Student: The target is an ADP-ribosylation factor family protein from Tritrichomonas foetus.

Target sequence: MYDDIKLKVYDLGGNAKFRSVWTRYFAEIWGFIYVVDAADPERFEESKEQLRQMLEHKMLKGKPFIVVANKQDLPNAVNAEKLKKTFNLKSCKKATFVDASVTTIVDNKCNEGVSNAVSALIGKILTDFEKIGQRRVLDMREQEDIENKERAEKLARLQAKREEEEKAREQNESAHQEQTVDA

Starting minibinder: QSKEYNPQLLEDSMEPLFDAIANATDDDDDDDGSALFLLVLLPDDADDDAEDGEYYFSFRIRRRQ

Computed backbone of the complex, before any changes:
């Protein structure tokens, strides 16, 4: 039996400042790839905390993922096995952690370790296809409701701001006429 | 492990994603030392309307029980 797979991948980067933007995708995704700069241990606690918070999100619970220990071409990079121990993510239980090495671009060839890790991730998604798919339908409806509410609140704030600006303009014009005529 | 699909074909077809992963934590951005790639399976009749920062792949996997 064949499965025809069409796959879309969002590249959101690592900017935690836009975490609310990330959460808009959690309902629709089937899995994710989390890439860590393994040569920058000063940021390991940041990266760990970000991943921990993601894994606690109800819409991501049970969705497969991999963690990539990047920059293994650098001599001070921590390998994936050691990174996994450092993160020690209890919320994952027996979640799939795949040891993958992402080498730098050498002759523009694809990294075999990354290819194997991504292939395993897709395989896990397909194994859980019905379970994840059933949940996605409900979660996407909930996410749409959240976004509708946010748009309504934003519109209300913009209308209130315009009313305040109009009120201030009218008050300023009245005060100006009093100063120039009756003063 | 790879019985359901050809790993060589996957490597060739997904090279743009692998390149993006290799460069994802470049320190010349405002990155915080990590990057996130989110995977979405699309229905069979989905359009290819990828924008910047999105990758789109189409392939077939044979299942064996």
């Amino acid at each position: 039996m064949y499965d025809d797979i069409k796959l879309k991948v969002y590249d959101l980067g690592g900017n935690a400042k836009f975490r609310s933007v990330w959460t808009r995708y959690f309902a629709e995704i089937w899995g994710f790839i989390y890439v860590v700069d393994a040569a920058d241990p000063e940021r390991f606690e940041e990266s760990k905390e970000q991943l921990r918070q993601m894994l606690e999100h109800k819409m991501l619970k049970g969705k497969p993922f991999i963690v990539v220990a990047n920059k293994q071409d650098l001599p001070n990079a921590v390998n994936a096995e050691k990174l996994k121990k450092t993160f020690n993510l209890k919320s994952c239980k027996k979640a799939t952690f795949v040891d993958a090495s992402v080498t730098t671009i050498v002759d523009n060839k694809c990294n075999e370790g990354v290819s194997n890790a991504v292939s395993a991730l897709i395989g896990k998604i397909l194994t859980d296809f019905e379970k994840i798919g059933q949940r996605r339908v409900l979660d996407m409806r909930e996410q749409e409701d959240i976004e509708n509410k946010e748009r309504a609140e934003k519109l209300a704030r913009l209308q209130a701001k315009r009313e305040e600006e109009e009120k201030a303009r009218e008050q300023n014009e009245s005060a100006h006429q009093e100063q120039t005529v009756d003063a | 492990q790879s019985k359901e699909y050809n790993p060589q074909l996957l490597e060739d077809s997904m090279e743009p994603l692998f390149d993006a992963i290799a460069n994802a934590t470049d320190d010349d951005d405002d990155d915080d030392g990590s990057a996130l790639f989110l995977l979405v399976l699309l229905p069979d009749d989905a359009d290819d309307d990828a924008e910047d920062g999105e990758y789109y792949f189409s392939f077939r996997i044979r299942r064996r029980q």

Tutor: All structures and binding outcomes here are predictions, with no experimental measurements behind them.

Student: What is the predicted binding consequence of L38H/L41A in the binder?

Tutor: Decline. Both positions lie in the binder's second strand. H38 keeps leucine's contacts with target Y10, L12, Y25 and I29, but puts a polar ring among greasy side chains. A41 still touches target W30 and F129 but no longer reaches I125. Either edit could be costly. The starting design remains the incumbent, our best so far.

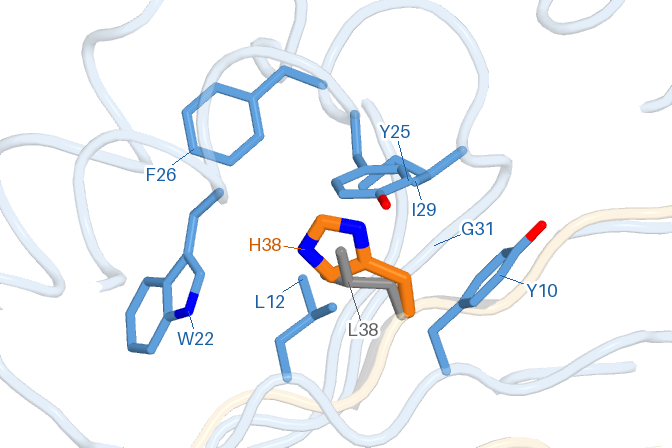
L38H is shown near target Y10, L12, Y25 and I29, with the old side chain gray, the new one orange and target residues blue. The close-ups each come from a single predicted structure, whose polar contacts are dashed; the text counts only contacts that most of the models share.

Student: Does D27E impair predicted binding?

Tutor: No, it is left about intact. This loop aspartate only grazes target K71, and glutamate finds no lasting partner. With the charge preserved and little contact to lose, a tie makes sense. The incumbent stays.

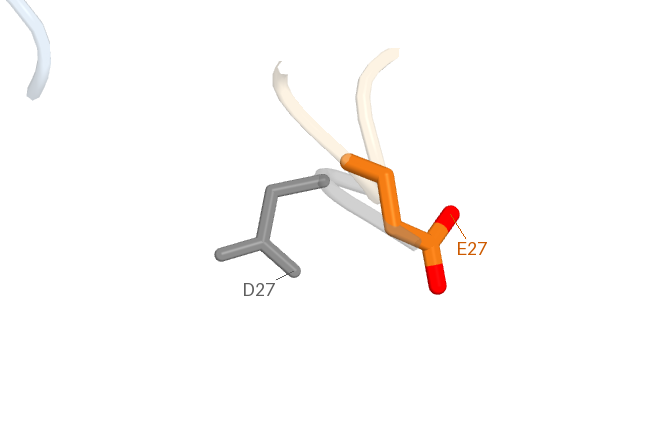
D27E is shown with no target residue close enough to draw.

Student: True or false: S34H/F59V is predicted to outperform the incumbent.

Tutor: False, they roughly tie, so neither edit is kept. In the second strand, S34 hydrogen-bonds to target G14, Y34 and Q50; histidine bonds to S47 instead and rests against Y34 and Q50. In the third strand, V59 keeps the backbone pairing with target I5 but loses phenylalanine's reach to L7 and I122. The effects may be small or may cancel.

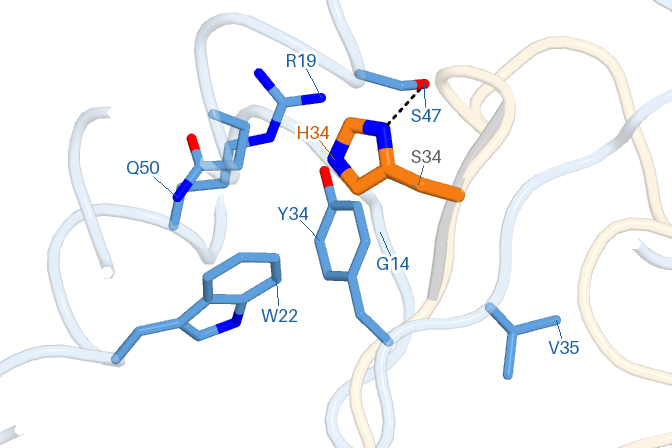
S34H is shown near target Y34, S47 and Q50.

Student: Is R60K modelled as a better, worse or equivalent binder?

Tutor: About equivalent, and the incumbent stands. In the third strand, arginine lies against target Y2 and forms a salt bridge with D4. Lysine touches both without the bridge, suggesting that this particular ion pair contributes little.

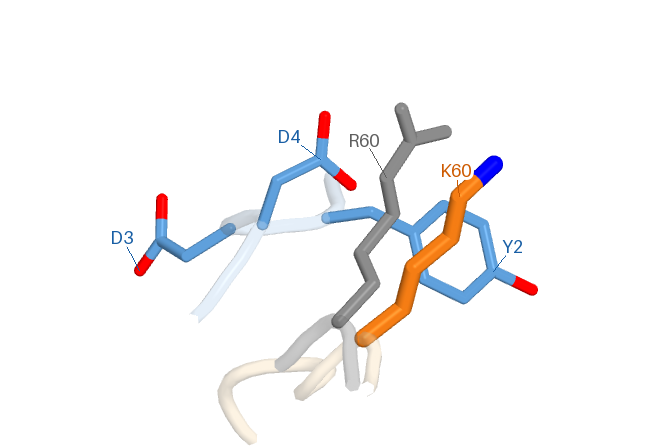
R60K is shown beside target Y2, D3 and D4.

Student: Does F18Y/I61V reduce the binder's predicted hold?

Tutor: No, the hold is essentially unaffected, and we keep the incumbent. In the binder's helix, Y18 retains target V114 and S115, trades C110 for V118, and adds a hydrogen bond to S115. In the third strand, V61 keeps its contacts with target D3 and I5 and picks up L126. Both edits preserve the side chain's general character, which may explain the tolerance.

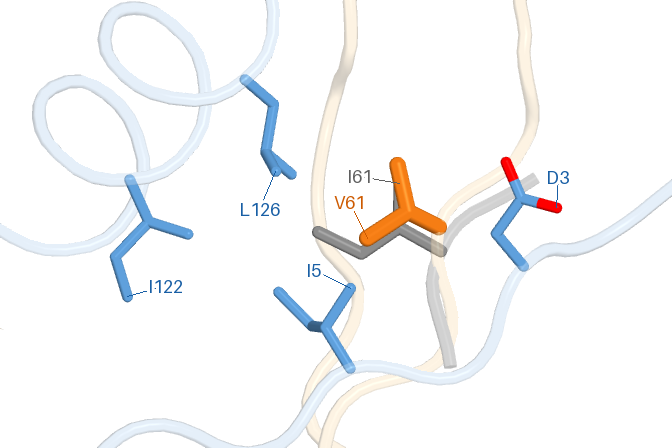
I61V is shown with target D3, I5, I122 and L126.

Student: What verdict do the predictions give D32F/L39N?

Tutor: Unfavourable; binding goes down, and both are dropped. In its loop, F32 extends aspartate's contact with target E46 to R19, R43, S47 and Q50. But L39, in the second strand, nestles among target L7, V9, F32, I33 and L121. Asparagine gives up that cluster and hydrogen-bonds to target K8, E28, W30 and R136. Losing hydrophobic burial is the likely cost, though the pair leaves that unproven.

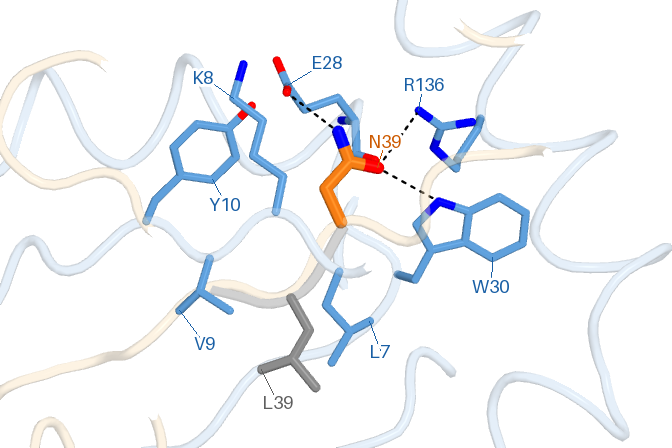
L39N is shown with target L7, K8, V9, E28, W30 and R136.

Student: What verdict describes the predicted effect of Q8E/S58N?

Tutor: Improvement. The contacts don't explain it: position 8, in the first strand, has no steady partner before or after, and position 58, in the third, only brushes target I5 and K6 either way. Both edits enter the new incumbent.

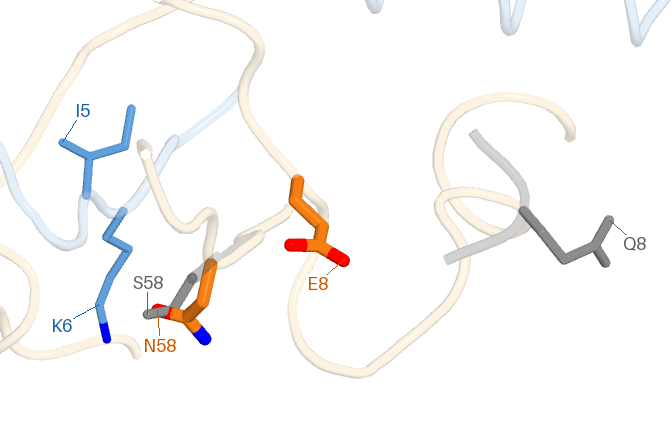
The Q8E/S58N mutant is shown with target I5 and K6.

Student: Is L38A/D44A expected to impair binding?

Tutor: No, predicted binding improves, and both edits carry forward. A38 loses target Y25 but keeps L12, I29 and the backbone pairing with Y10, so a small nonpolar residue seems sufficient. In the incumbent, the binder's loop residue D44 sits close to target D4, acid against acid. Alanine removes that repulsion and makes a backbone hydrogen bond to target K6. That relief is plausible as a cause, but neither edit is tested alone.

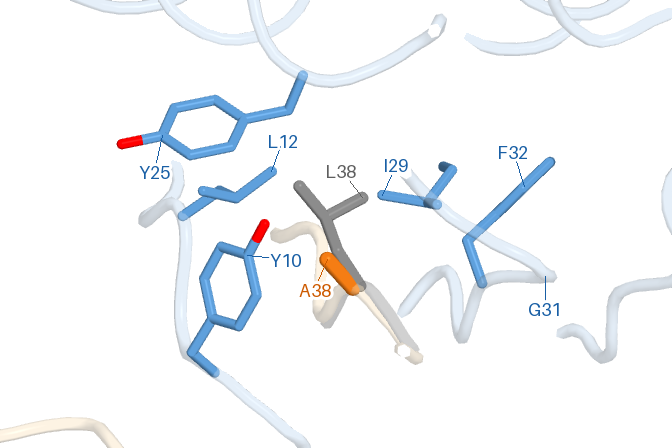
L38A is shown near target Y10, L12, Y25 and I29.

Student: True or false: K3S would beat the incumbent in the predictions.

Tutor: False, they come out about level. Lysine, in the binder's opening loop, has no steady partner; serine touches target G123 and hydrogen-bonds to its backbone. Meanwhile binder A44 loses its bond to target K6, perhaps offsetting the gain. The edit is set aside.

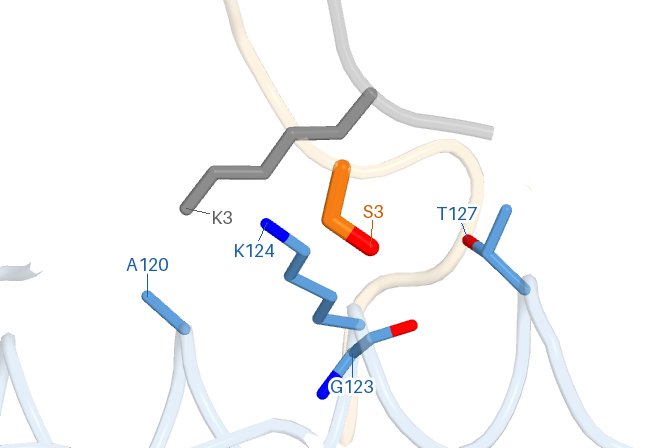
K3S is shown near target G123, K124 and T127.

Student: Evaluate L36T: is it computed to be better, worse or equivalent?

Tutor: Roughly equivalent, so leucine stays. Threonine preserves this second-strand position's contacts with target L12, W22, F32 and M54, though the backbone bond to G13 goes. Its methyl group may supply enough nonpolar surface for the pocket.

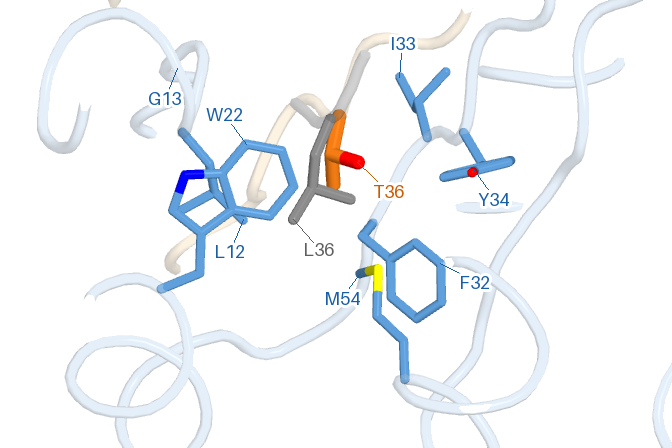
L36T is shown among target L12, W22, F32 and M54.

Student: Does L42E loosen the modelled grip?

Tutor: Yes, the grip weakens, and the incumbent stays. Leucine, late in the second strand, lies against target K6 and K8. Glutamate keeps the backbone pairing with K6 and forms a salt bridge with K8, but loses the side-chain contact with K6. Lysines have long hydrocarbon stems, and covering them may be worth more than pairing with a charged tip.

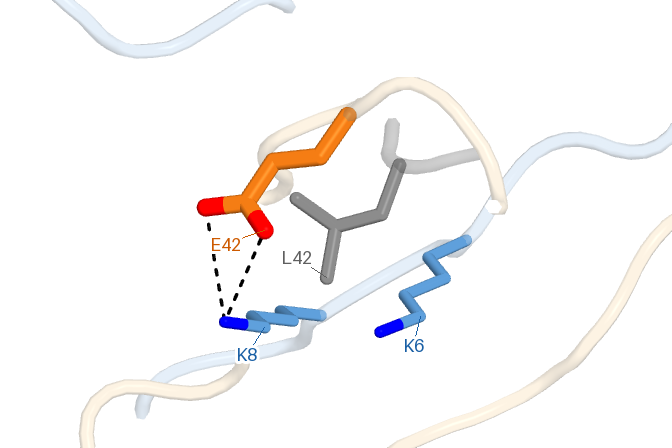
L42E is shown beside target K6 and K8.

Student: And the predicted verdict on E11L/V40R?

Tutor: Unfavourable; binding falls, and neither is adopted. Loop position 11 has no steady target contact as either residue. In the second strand, V40 touches target Y10, I29 and W30. Arginine loses Y10 and I29 and gains a salt bridge with target E28, but approaches the positively charged R136. This mutant alone cannot tell us which edit hurts.

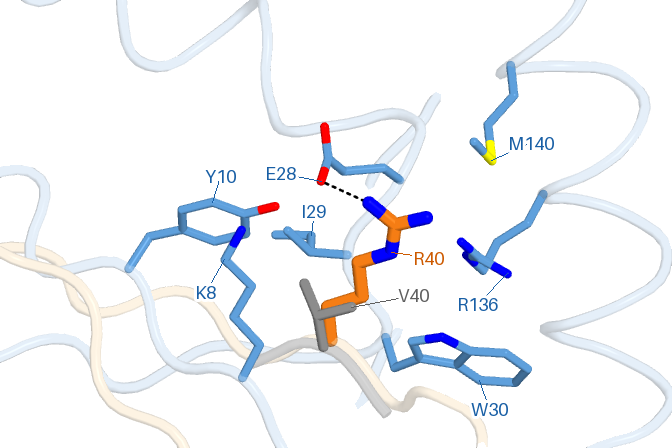
V40R is shown with target Y10, E28, I29, W30 and R136.

Student: Sum up the predicted effect of P7V.

Tutor: Improvement, making this the incumbent. Proline, in the first strand, touches target I122; valine reaches S119 as well. Valine also suits a strand better, which may help seat this segment against the target's helix. Nearby, binder S2 now meets target G123, and binder E4 hydrogen-bonds to target T127.

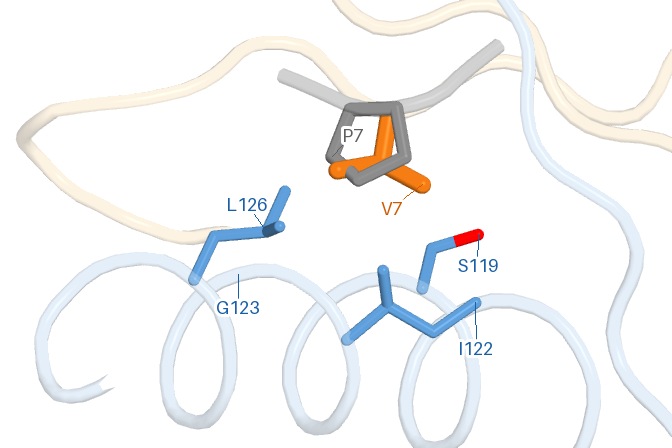
P7V is shown against target S119, I122, G123 and L126.

Student: Does E11L/D32A harm predicted binding?

Tutor: Yes, it is impaired, so both are discarded. L11 merely skims target D4, where glutamate has no steady partner. In the incumbent, binder D32 hydrogen-bonds to the backbone of target A16 and forms a salt bridge with R19; alanine loses both and only grazes G14 and R43. That could matter, but E11L now appears in both this decline and an earlier one, so it is suspect too.

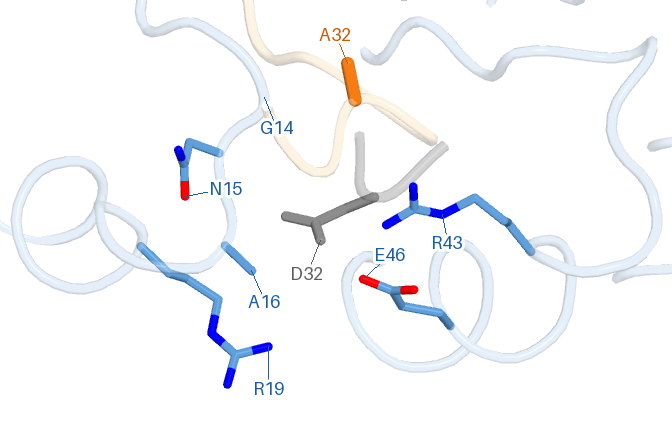
D32A is shown near target G14, A16, R19 and R43.

Student: True or false: E4Q/L36Q is expected to outdo the incumbent.

Tutor: False, it is predicted to underperform and is not kept. Q4 loses the opening loop's hydrogen bond to target T127. Q36 retains target L12, W22 and M54, swaps F32 for Y34, and loses the backbone bond to G13. Since threonine is tolerated here, the trouble may be the longer polar side chain in a greasy pocket, or it may be E4Q.

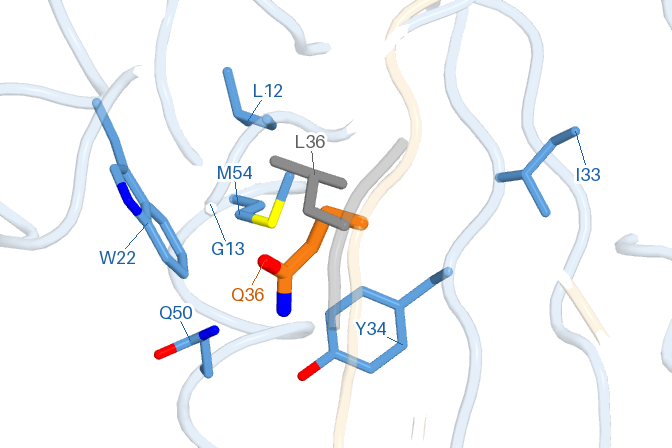
L36Q is shown among target L12, W22, Y34 and M54.

Student: Where do the predictions put S13E: better, worse or equivalent?

Tutor: Far worse, so serine stays. Neither residue at this loop position makes steady target contact. Elsewhere, binder S2, E4 and D32 lose their links to target G123, T127 and R19. An effect on the binder's own shape is possible, but the contacts don't account for so large a drop.

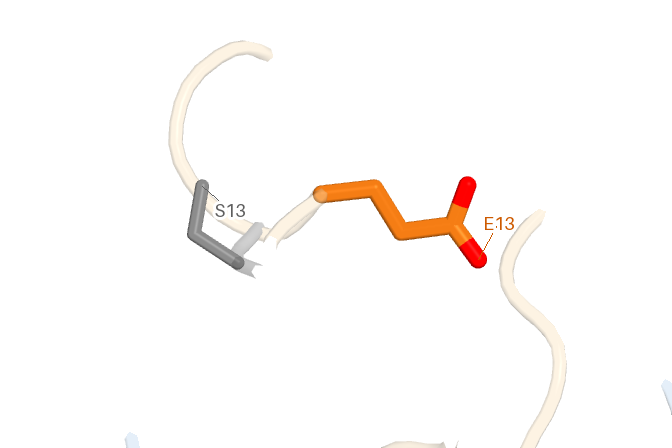
S13E is shown without any target residue near enough to draw.

Student: Does D19S/V40R reduce the computed hold?

Tutor: No, it is about unchanged, and the incumbent remains. Position 19, in the helix, has no steady partner either way. R40 again loses target I29, bridges to E28 and nears R136, but now keeps Y10. Arginine can therefore be tolerated here, which points toward E11L in the earlier pairing, although the background differs and D19S could be compensating. Binder D32 also loses its bridge to target R19, so that bridge seems dispensable.

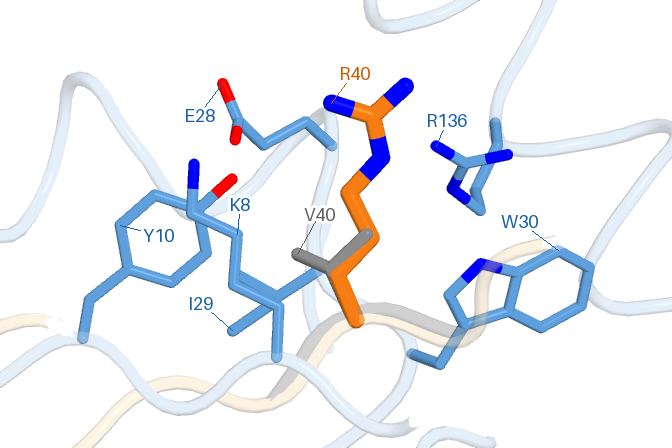
V40R is shown with target K8, Y10, E28, W30 and R136.

Student: Which design is best overall?

Tutor: The one carrying P7V/Q8E/L38A/D44A/S58N. It is predicted to bind far better than the start, with a confidently modelled interface.

Final sequence: QSKEYNVELLEDSMEPLFDAIANATDDDDDDDGSALFALVLLPADADDDAEDGEYYFNFRIRRRQ

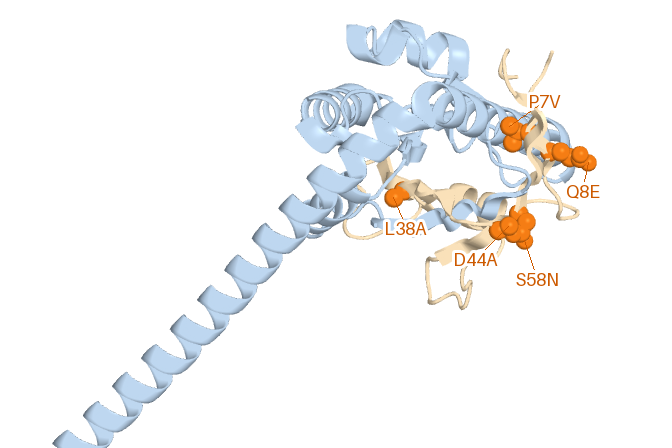
The final complex is shown with the target pale blue, the binder pale orange and side chains that differ from the start as orange spheres.

Student: What does this target want from a binder?

Tutor: The predictions favor extensive backbone pairing. The binder's second strand runs between target K6 to G13 and W30 to V35, while its third pairs with target D3 to V9. Nonpolar side chains accompany that pairing: binder F37 against target V9 and V35, L39 in the cluster around target L7, I33 and L121, L41 against target W30 and I125, and L42 across the target's K6 and K8. Binder position 36 accepts leucine or threonine, 38 can be as small as alanine, and 40 can tolerate arginine.

Along the target's helix, the predictions favor valine over proline at binder position 7, with hydrophobic M14 and an aromatic residue at 18 covering the surface around target S115. They also lean toward an uncharged residue at binder position 44, beside target D4.

They disfavor glutamate at binder positions 13 and 42. Less certainly, because the edits come in pairs, they argue against asparagine at 39, glutamine at 36, histidine at 38, alanine at 41 and leucine at 11. A new salt bridge or hydrogen bond does not by itself raise predicted binding, and even residues with no steady target contact can matter.